Q: What surface of the target does the binder cover?

A: The target is the C-terminal region of a possible Bacillus transposase. The binder, a 64-residue miniprotein, pairs with a short strand and lies across neighboring helices. All structures and binding effects here are computed estimates, untested by experiment.

Q: These are the starting sequences.

Target: MHYTYEMHVSQMKKQSTTTSNALSCDLGVDRLVSCVTNTGDTFLIDGKKLKSINQYFNKMIRNLQLKNVENGLSKRVVTNKMAALWHKRERQINGYISQAVGLLFKKVKEFDIDTIVVGYNTGWKQKSDMGKKNNQTFVQIPFHKLMAAIENKCVKEGIRFLKQEESYTSKASFLDKDPVPVWSKDDRPQYRFSGKRITRGLYQSKAGTCIHADINGALNTLQKSRVVELDDNLTVKTPILLEVQKRKAVASHIA

Binder: EEEVLVDIDKFQEYMDRMYEIADKYKDDGDKEEMIEEVLELFKGLDDKVKKRFLKIFKAMMKLR

A model of the two together, with the target as the first chain:
């Protein structure tokens, strides 16, 4: 009892008095990080170059396998050259993640963020499609590494970090104030949501108002976390896309 | 001519196990226990294979 009570009190103290400016992050493949603040500021960090790293890697592995077969090796072997490509890919992924976190924290400083909420779905994602047709892009993206990098930077910068379970955040309408339930395999009532994703990047509310679909998800994640009260009349801005560039200035870094 | 390290099924198994170890120890500083698990995982592998796999594992562990 005392151990549990002390942990709850400590968590409440961190949450109650220092959260003035919160930023919610949803992690994804095409948009590596989709972000919204409790004041309605928004940005996306692009993930397409990371996706391209994976696509190139898979092409080169396939080409090496074909070359090995032409040279009399089994198609079922891994050669030193193939393993070196795996190593190169790991380094490229790490470099991209490091640069993406750097961009994120430039915005964290710009918006004077004191709390970062990152959405996660450990049971949900591991049960779906891991090791299937899309595994070359999804399974090969270590979202746990990205989340850990964000958390470590939060510790260094004195920023509060929270993981938020994100079931149904992409389906619920933030603008219509839909409840955002928690998924459970034991209790699965049919939920009805007021809006829908109508295109790849748009979520439409009941009244027909559209916001970026990933921003709708990030807003629901922020609401679900309860780290801050969101204004009922929050104006949600169109997100700015930030691109990751190694060793070059990011011209689209924005203002 | 091209140096074979392992078959693809074993490679996948090693990669999966290395990711599991990397994930298990992402949040703590118990590096001695992590090293013991990795050494046990690589037990019996040829030294050249161990060197290649260790490079991959070190890359998996970066940003931790």
């Amino acid at each position: 009892m005392h151990y549990t009570y002390e942990m709850h009190v400590s968590q409440m103290k961190k949450q109650s008095t220092t959260t003035s400016n919160a930023l919610s992050c949803d992690l994804g493949v095409d948009r590596l990080v989709s972000c919204v603040t409790n004041t309605g500021d928004t940005f996306l960090i692009d993930g397409k170059k990371l996706k391209s790293i994976n696509q190139y890697f898979n092409k080169m592995i396939r080409n090496l396998q074909l070359k090995n077969v032409e040279n009399g090796l089994s198609k079922r072997v891994v050669t030193n050259k193939m393993a070196a490509l795996w190593h190169k890919r790991e380094r490229q992924i790490n470099g991209y993640i490091s640069q993406a976190v750097g961009l994120l924290f430039k915005k964290v400083k710009e918006f004077d963020i004191d709390t970062i909420v990152v959405g996660y779905n450990t049971g949900w994602k591991q049960k779906s499609d891991m090791g299937k047709k899309n595994n070359q892009t999804f399974v090969q993206i270590p979202f746990h590494k990205l989340m850990a990098a964000i958390e470590n930077k939060c510790v260094k910068e004195g920023i509060r970090f929270l993981k938020q379970e994100e079931s149904y955040t992409s389906k619920a309408s933030f603008l219509d104030k839909d409840p955002v339930p928690v998924w459970s395999k034991d209790d699965r009532p049919q939920y009805r949501f007021s809006g829908k994703r109508i295109t790849r990047g748009l979520y439409q509310s009941k009244a027909g108002t559209c916001i970026h679909a990933d921003i709708n998800g990030a807003l629901n994640t922020l609401q679900k976390s309860r780290v801050v009260e969101l204004d009922d009349n929050l104006t949600v801005k169109t997100p700015i896309l930030l691109e990751v560039q190694k060793r070059k200035a990011v011209a689209s870094h924005i203002a | 001519e091209e140096e074979v390290l392992v078959d693809i099924d074993k490679f996948q198994e090693y990669m999966d196990r290395m990711y599991e170890i990397a994930d298990k120890y992402k949040d703590d500083g118990d590096k001695e226990e992590m090293i013991e698990e990795v050494l046990e995982l690589f037990k019996g592998l040829d030294d050249k294979v161990k060197k290649r796999f260790l490079k991959i594992f070190k890359a998996m562990m970066k940003l931790r």

Would D9R/L63Y bind better or worse than the starting design?

A: Worse, by prediction. In the first helix, binder Asp9 forms a salt bridge with target Arg76, which the like-charged arginine hardly contacts. Near the binder's C-terminus, Tyr63 rests against target Asn94 and Ser98, giving up leucine's contacts with Ile97, Lys145 and Asn152. Either loss could matter, and the start remains the running best.

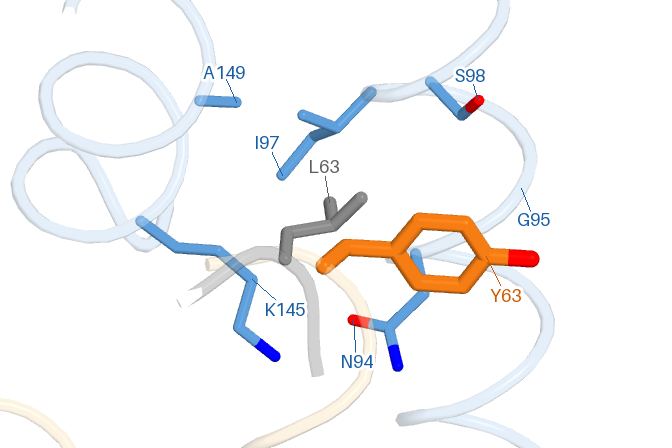
L63Y near target Asn94, Ser98 and Lys145, with the old side chain gray, the new one orange and target residues blue. Only one of the repeated predictions is pictured each time, with dashes for its possible hydrogen bonds; only those that persist from model to model count as bonds in the text.

Q: Estimate whether I56T/R64N improves, impairs or maintains binding.

A: It likely impairs binding greatly and is dropped. Ile56, in the binder's third helix, packs against target His87, while the smaller, more polar threonine only grazes it. Terminal residue 64 makes little contact either way. Lost packing is a plausible cause, though neither change is isolated.

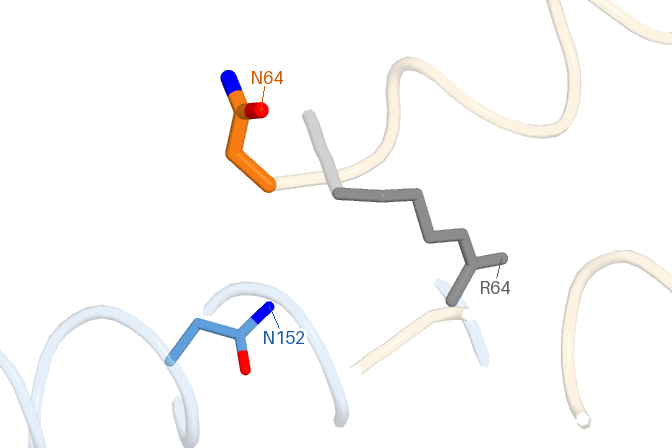
R64N beside target Asn152, with the old binder laid onto the new pose.

Q: Should V6M/R52N/L63V bind worse than the running best?

A: No, it should bind better, and it becomes the running best. Binder Met6 preserves the strand's backbone pairing with target Val78. Asn52, in the third helix, keeps arginine's hydrogen bond to target Asn80 and contact with Ala83. The smaller Val63 shifts onto target Ala148, and binder Phe11 gains target Ala83. Shorter side chains may seat the binder better, but no single change can be credited.

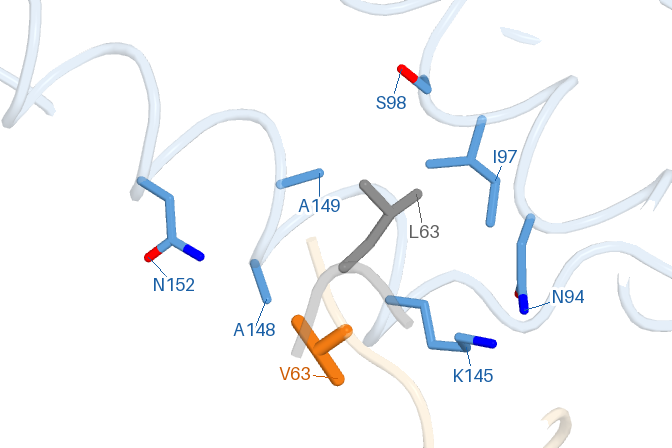
L63V among target Asn94, Lys145, Ala148 and Asn152.

Q: Would you expect K48L to help the binder engage the target?

A: Yes, it is predicted to help, and it is carried forward. Lys48, in the binder's third helix, has no stable partner, whereas leucine packs against target Asn80. A compact nonpolar side chain probably covers this spot better than a flexible, charged one. Binder Asp16 also gains a hydrogen bond to target Ser128.

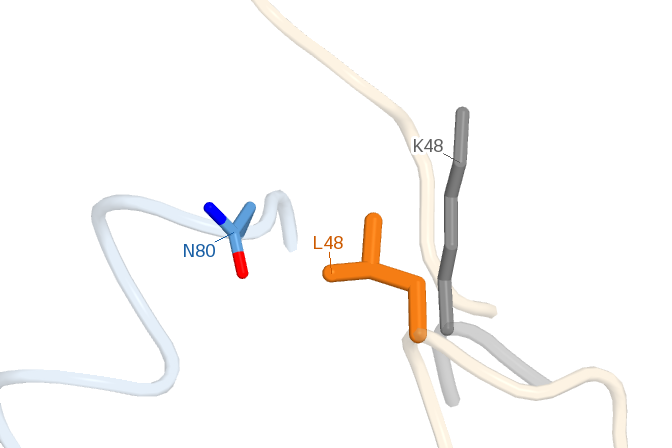
K48L beside target Asn80.

Q: Is L5N/D7E/Y19L harmful or helpful to the complex?

A: Very harmful in the model, so it is discarded. Binder Leu5 pairs with target Val78 and packs against Thr79 and Asn80, while Asp7 makes only glancing contact. Tyr19, in the first helix, hydrogen-bonds to target Glu90, which leucine's side chain cannot do. The variant has no reliable placement, so blaming the lost leucine or tyrosine is only inference.

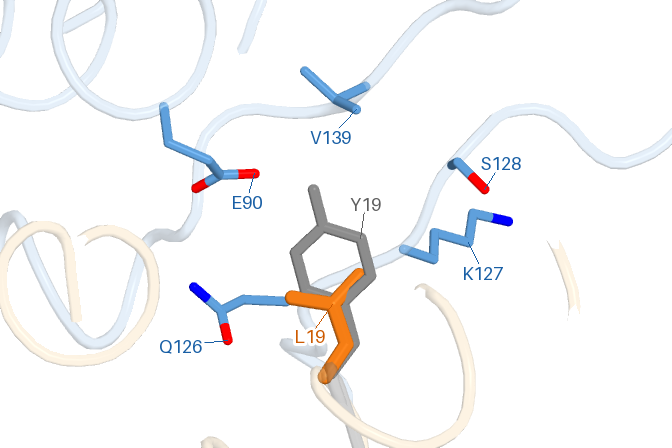
Y19L near target Glu90, Gln126 and Lys127, with the variant laid onto the earlier design's pose.

Q: Characterize the effect of E3I on binding.

A: Strongly unfavorable, by prediction, and it is not kept. Just before the binder's strand, Glu3 makes a backbone hydrogen bond with target Asn80, which Ile3 merely brushes. Binder Ile8, Asp16 and Met60 lose contacts too. The branched side chain may disturb the local backbone and shift the whole binder.

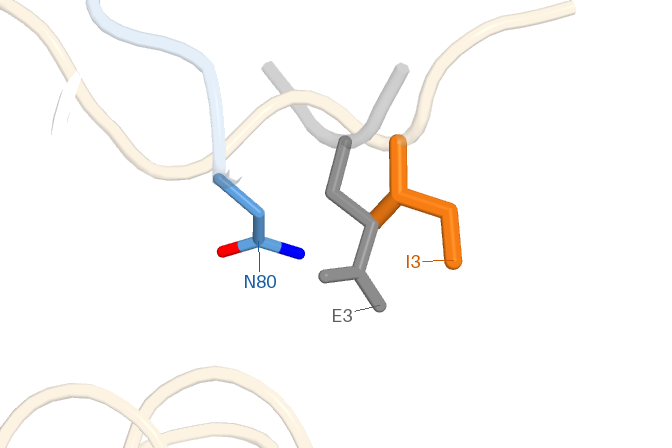
E3I beside target Asn80.

Q: Would V4W/D27V/K55H bind better or worse than the running best?

A: Far worse, by prediction, with no dependable pose, so the running best stands. Binder Val4 nestles against target Leu73 and Val77, Lys55 lies against target His87, and loop residue Asp27 has no regular partner. Tryptophan may be too bulky beside the strand, but the cause is unresolved.

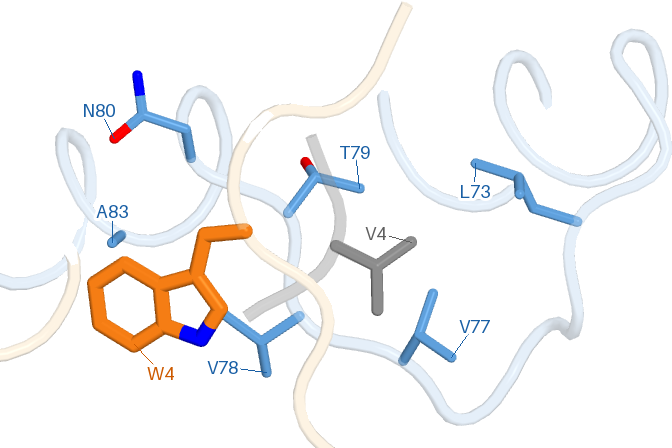
V4W near target Leu73 and Val77, with the variant laid onto the earlier design's pose.

Q: Estimate how E2Y/D27E/I56D affects binding.

A: It likely impairs binding severely and is set aside. Binder Glu2 lies against target Thr79 and Lys81, Asp27 is unengaged, and Ile56 packs against target Trp86 and His87. The variant cannot be placed with confidence. Burying aspartate against those rings would be costly, an inference consistent with the I56T variant.

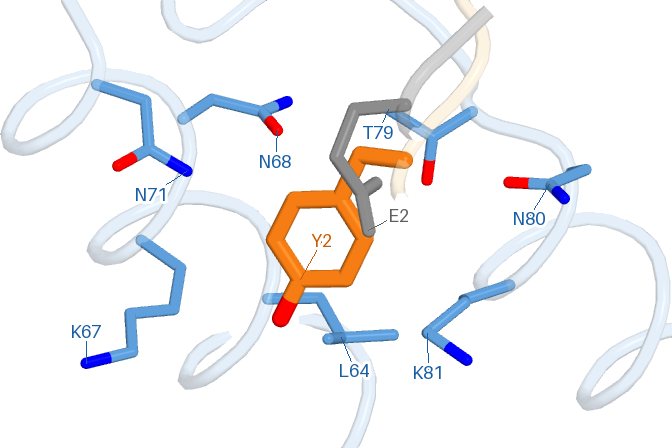
E2Y near target Thr79, Asn80 and Lys81.

Q: Should K26I/D27Y bind worse than the running best?

A: No, it should bind better, and both changes carry forward. In the loop after the binder's first helix, Ile26 keeps lysine's contact with target His144 and adds Lys145. Tyr27, replacing the unengaged aspartate, packs against target His144, Met147, Ala148, Glu151 and Lys163 and hydrogen-bonds to Glu151. A ring with a polar tip plausibly suits this mixed surface, though the changes are not separated.

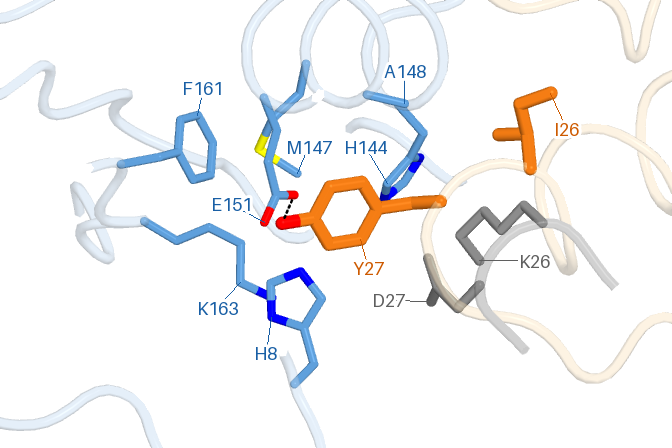
K26I/D27Y near target His144, Met147, Ala148, Glu151 and Lys163.

Q: Would you expect M15F/A59T to help engagement?

A: No, predicted engagement is about the same, and neither is kept. Phe15, in the binder's first helix, retains target Trp86 and adds Glu90. Thr59, in the third, adds a hydrogen bond to target His87. However, binder Tyr19 trades target Glu90 and Val139 for Gln140 and Ile141, so gains and losses may cancel.

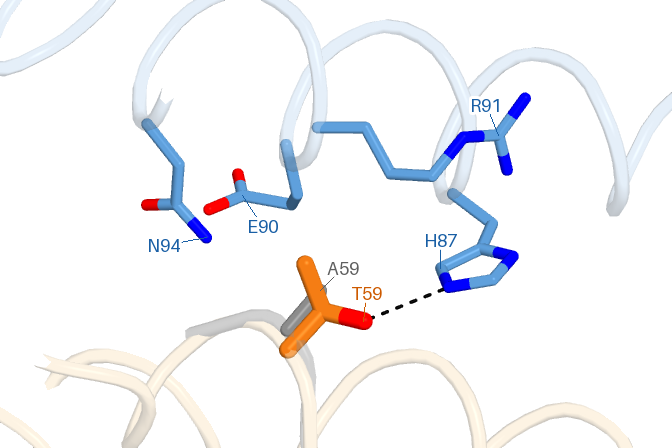
A59T among target His87, Glu90, Arg91 and Asn94.

Q: Is K31E harmful or helpful?

A: Roughly neutral in the model, so Lys31 stays. Neither side chain at this position in the binder's second helix has a lasting target contact, which probably explains why reversing the charge matters little.

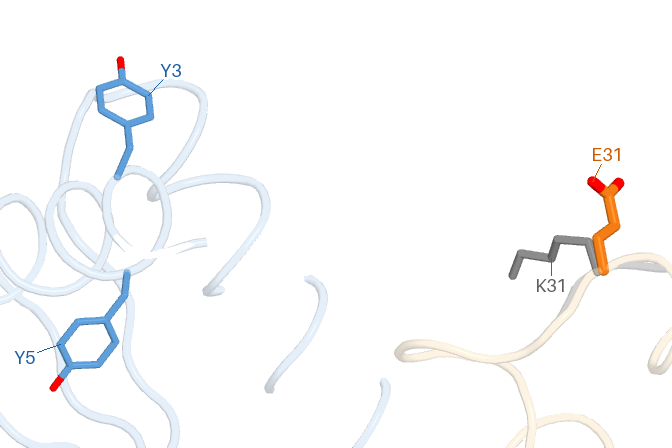
K31E with target Tyr3 and Tyr5.

Q: Characterize the effect of E20I.

A: Neutral: predicted binding is essentially unaltered, and Glu20 stays. This residue in the binder's first helix rests against target Lys127. Isoleucine loses that contact, suggesting it contributes little.

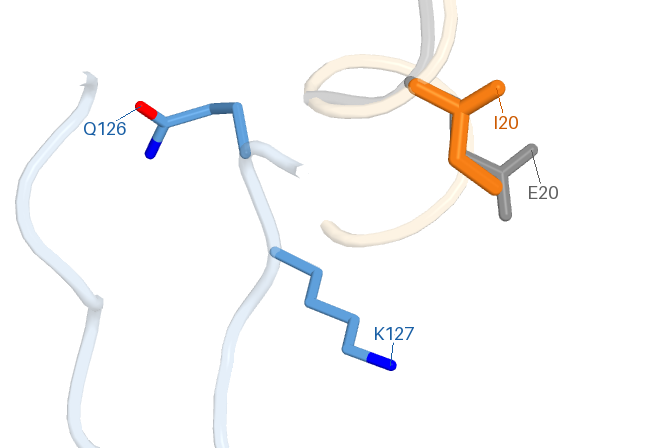
E20I near target Gln126 and Lys127.

Q: Would D7N/I26P/Y27H bind better or worse than the running best?

A: Worse, by prediction, so it is dropped. Binder Asn7 gains a hydrogen bond to target Arg76's backbone. But Pro26 loses the packing against target His144 and Lys145, and His27 only skims the patch tyrosine covers, without its bond to Glu151. The loop's losses probably outweigh the strand's gain.

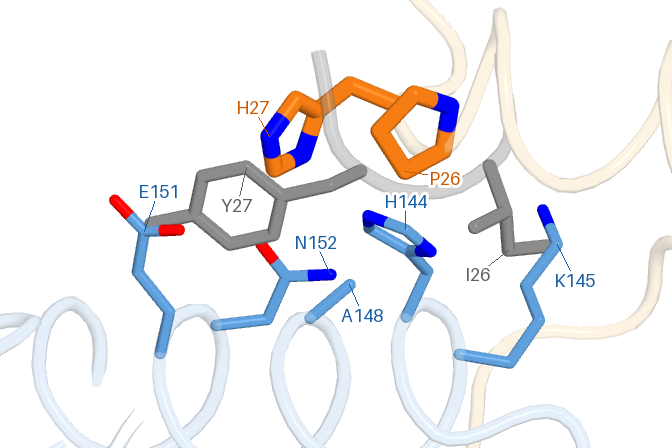
I26P/Y27H near target His144, Ala148 and Glu151, with the old binder laid onto the new pose.

Q: Estimate whether F11A/M15L/K31Q improves, impairs or maintains binding.

A: It likely maintains binding, and the running best stands. In the binder's first helix, Ala11 loses target Ala83 but still touches Val78 and Trp86, and Leu15 keeps Trp86. Gln31 remains unengaged. Binder Leu48 and Asn52 lose contacts with target Asn80, while Glu3 gains a bond there and Ile56 reaches Ala83. This rearrangement may compensate for the missing ring.

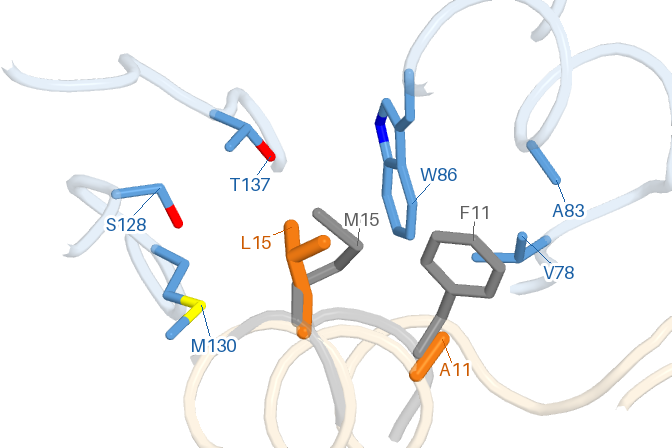
F11A/M15L near target Val78, Ala83 and Trp86.

Q: Should M6H/I8R/D23E bind worse than the running best?

A: Yes, it should bind worse, and it is not kept. Binder His6 retains the backbone pairing, and Glu23 still hydrogen-bonds to target His144. Arg8, starting the first helix, keeps target Arg76, Val78 and Trp86 but loses Asn135, while binder Leu48 leaves Asn80. A positive charge beside Arg76 and nonpolar residues may be unfavorable, though the contacts alone do not settle it.

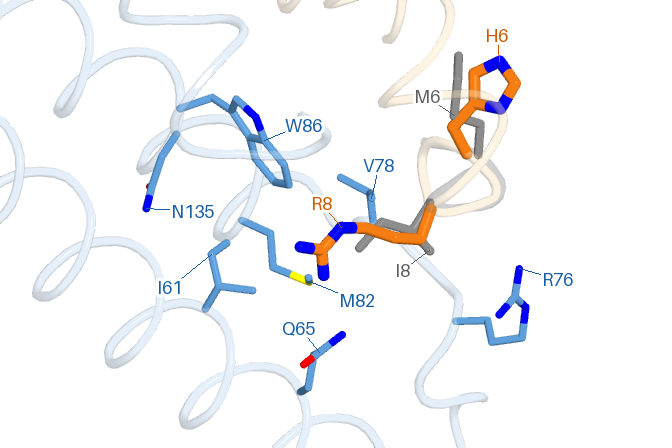
M6H/I8R near target Arg76, Val78 and Trp86.

Q: Which design is best overall?

A: The one carrying V6M/K26I/D27Y/K48L/R52N/L63V, predicted to bind far better than the start.

Final binder: EEEVLMDIDKFQEYMDRMYEIADKYIYDGDKEEMIEEVLELFKGLDDLVKKNFLKIFKAMMKVR

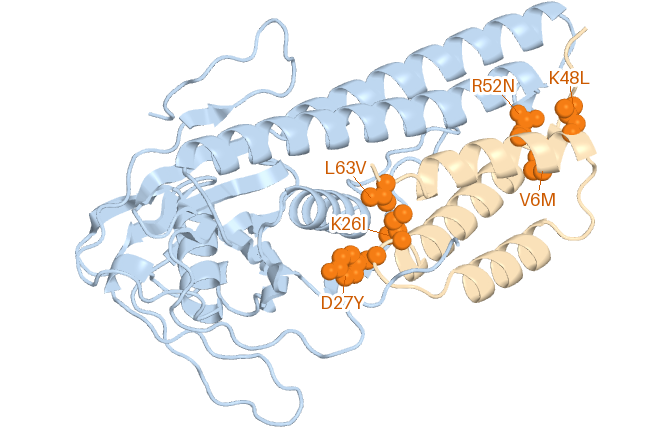
The final complex, with the target pale blue, the binder pale orange and side chains that differ from the start as orange spheres.

Q: What does this target want from a binder?

A: The predictions favor backbone pairing from binder positions 3, 5, 6 and 8 to target Arg76, Val78 and Asn80, with Glu3 retained and moderate nonpolar side chains at 4, 5 and 8. They favor leucine at 48 against target Asn80, isoleucine at 56 against Trp86 and His87, and Ile26 with Tyr27 on the helix bearing His144 and Glu151. Binder Asp9 and Tyr19 supply polar partners for target Arg76 and Glu90, and compact residues suit 52 and 63. Positions 11, 15, 20, 31 and 59 appear tolerant.

The models argue against isoleucine at 3. Less certainly, since these come from combined changes, they disfavor bulk at 4 or 63, arginine at 8 or 9, polar residues at 56, and proline and histidine at 26 and 27.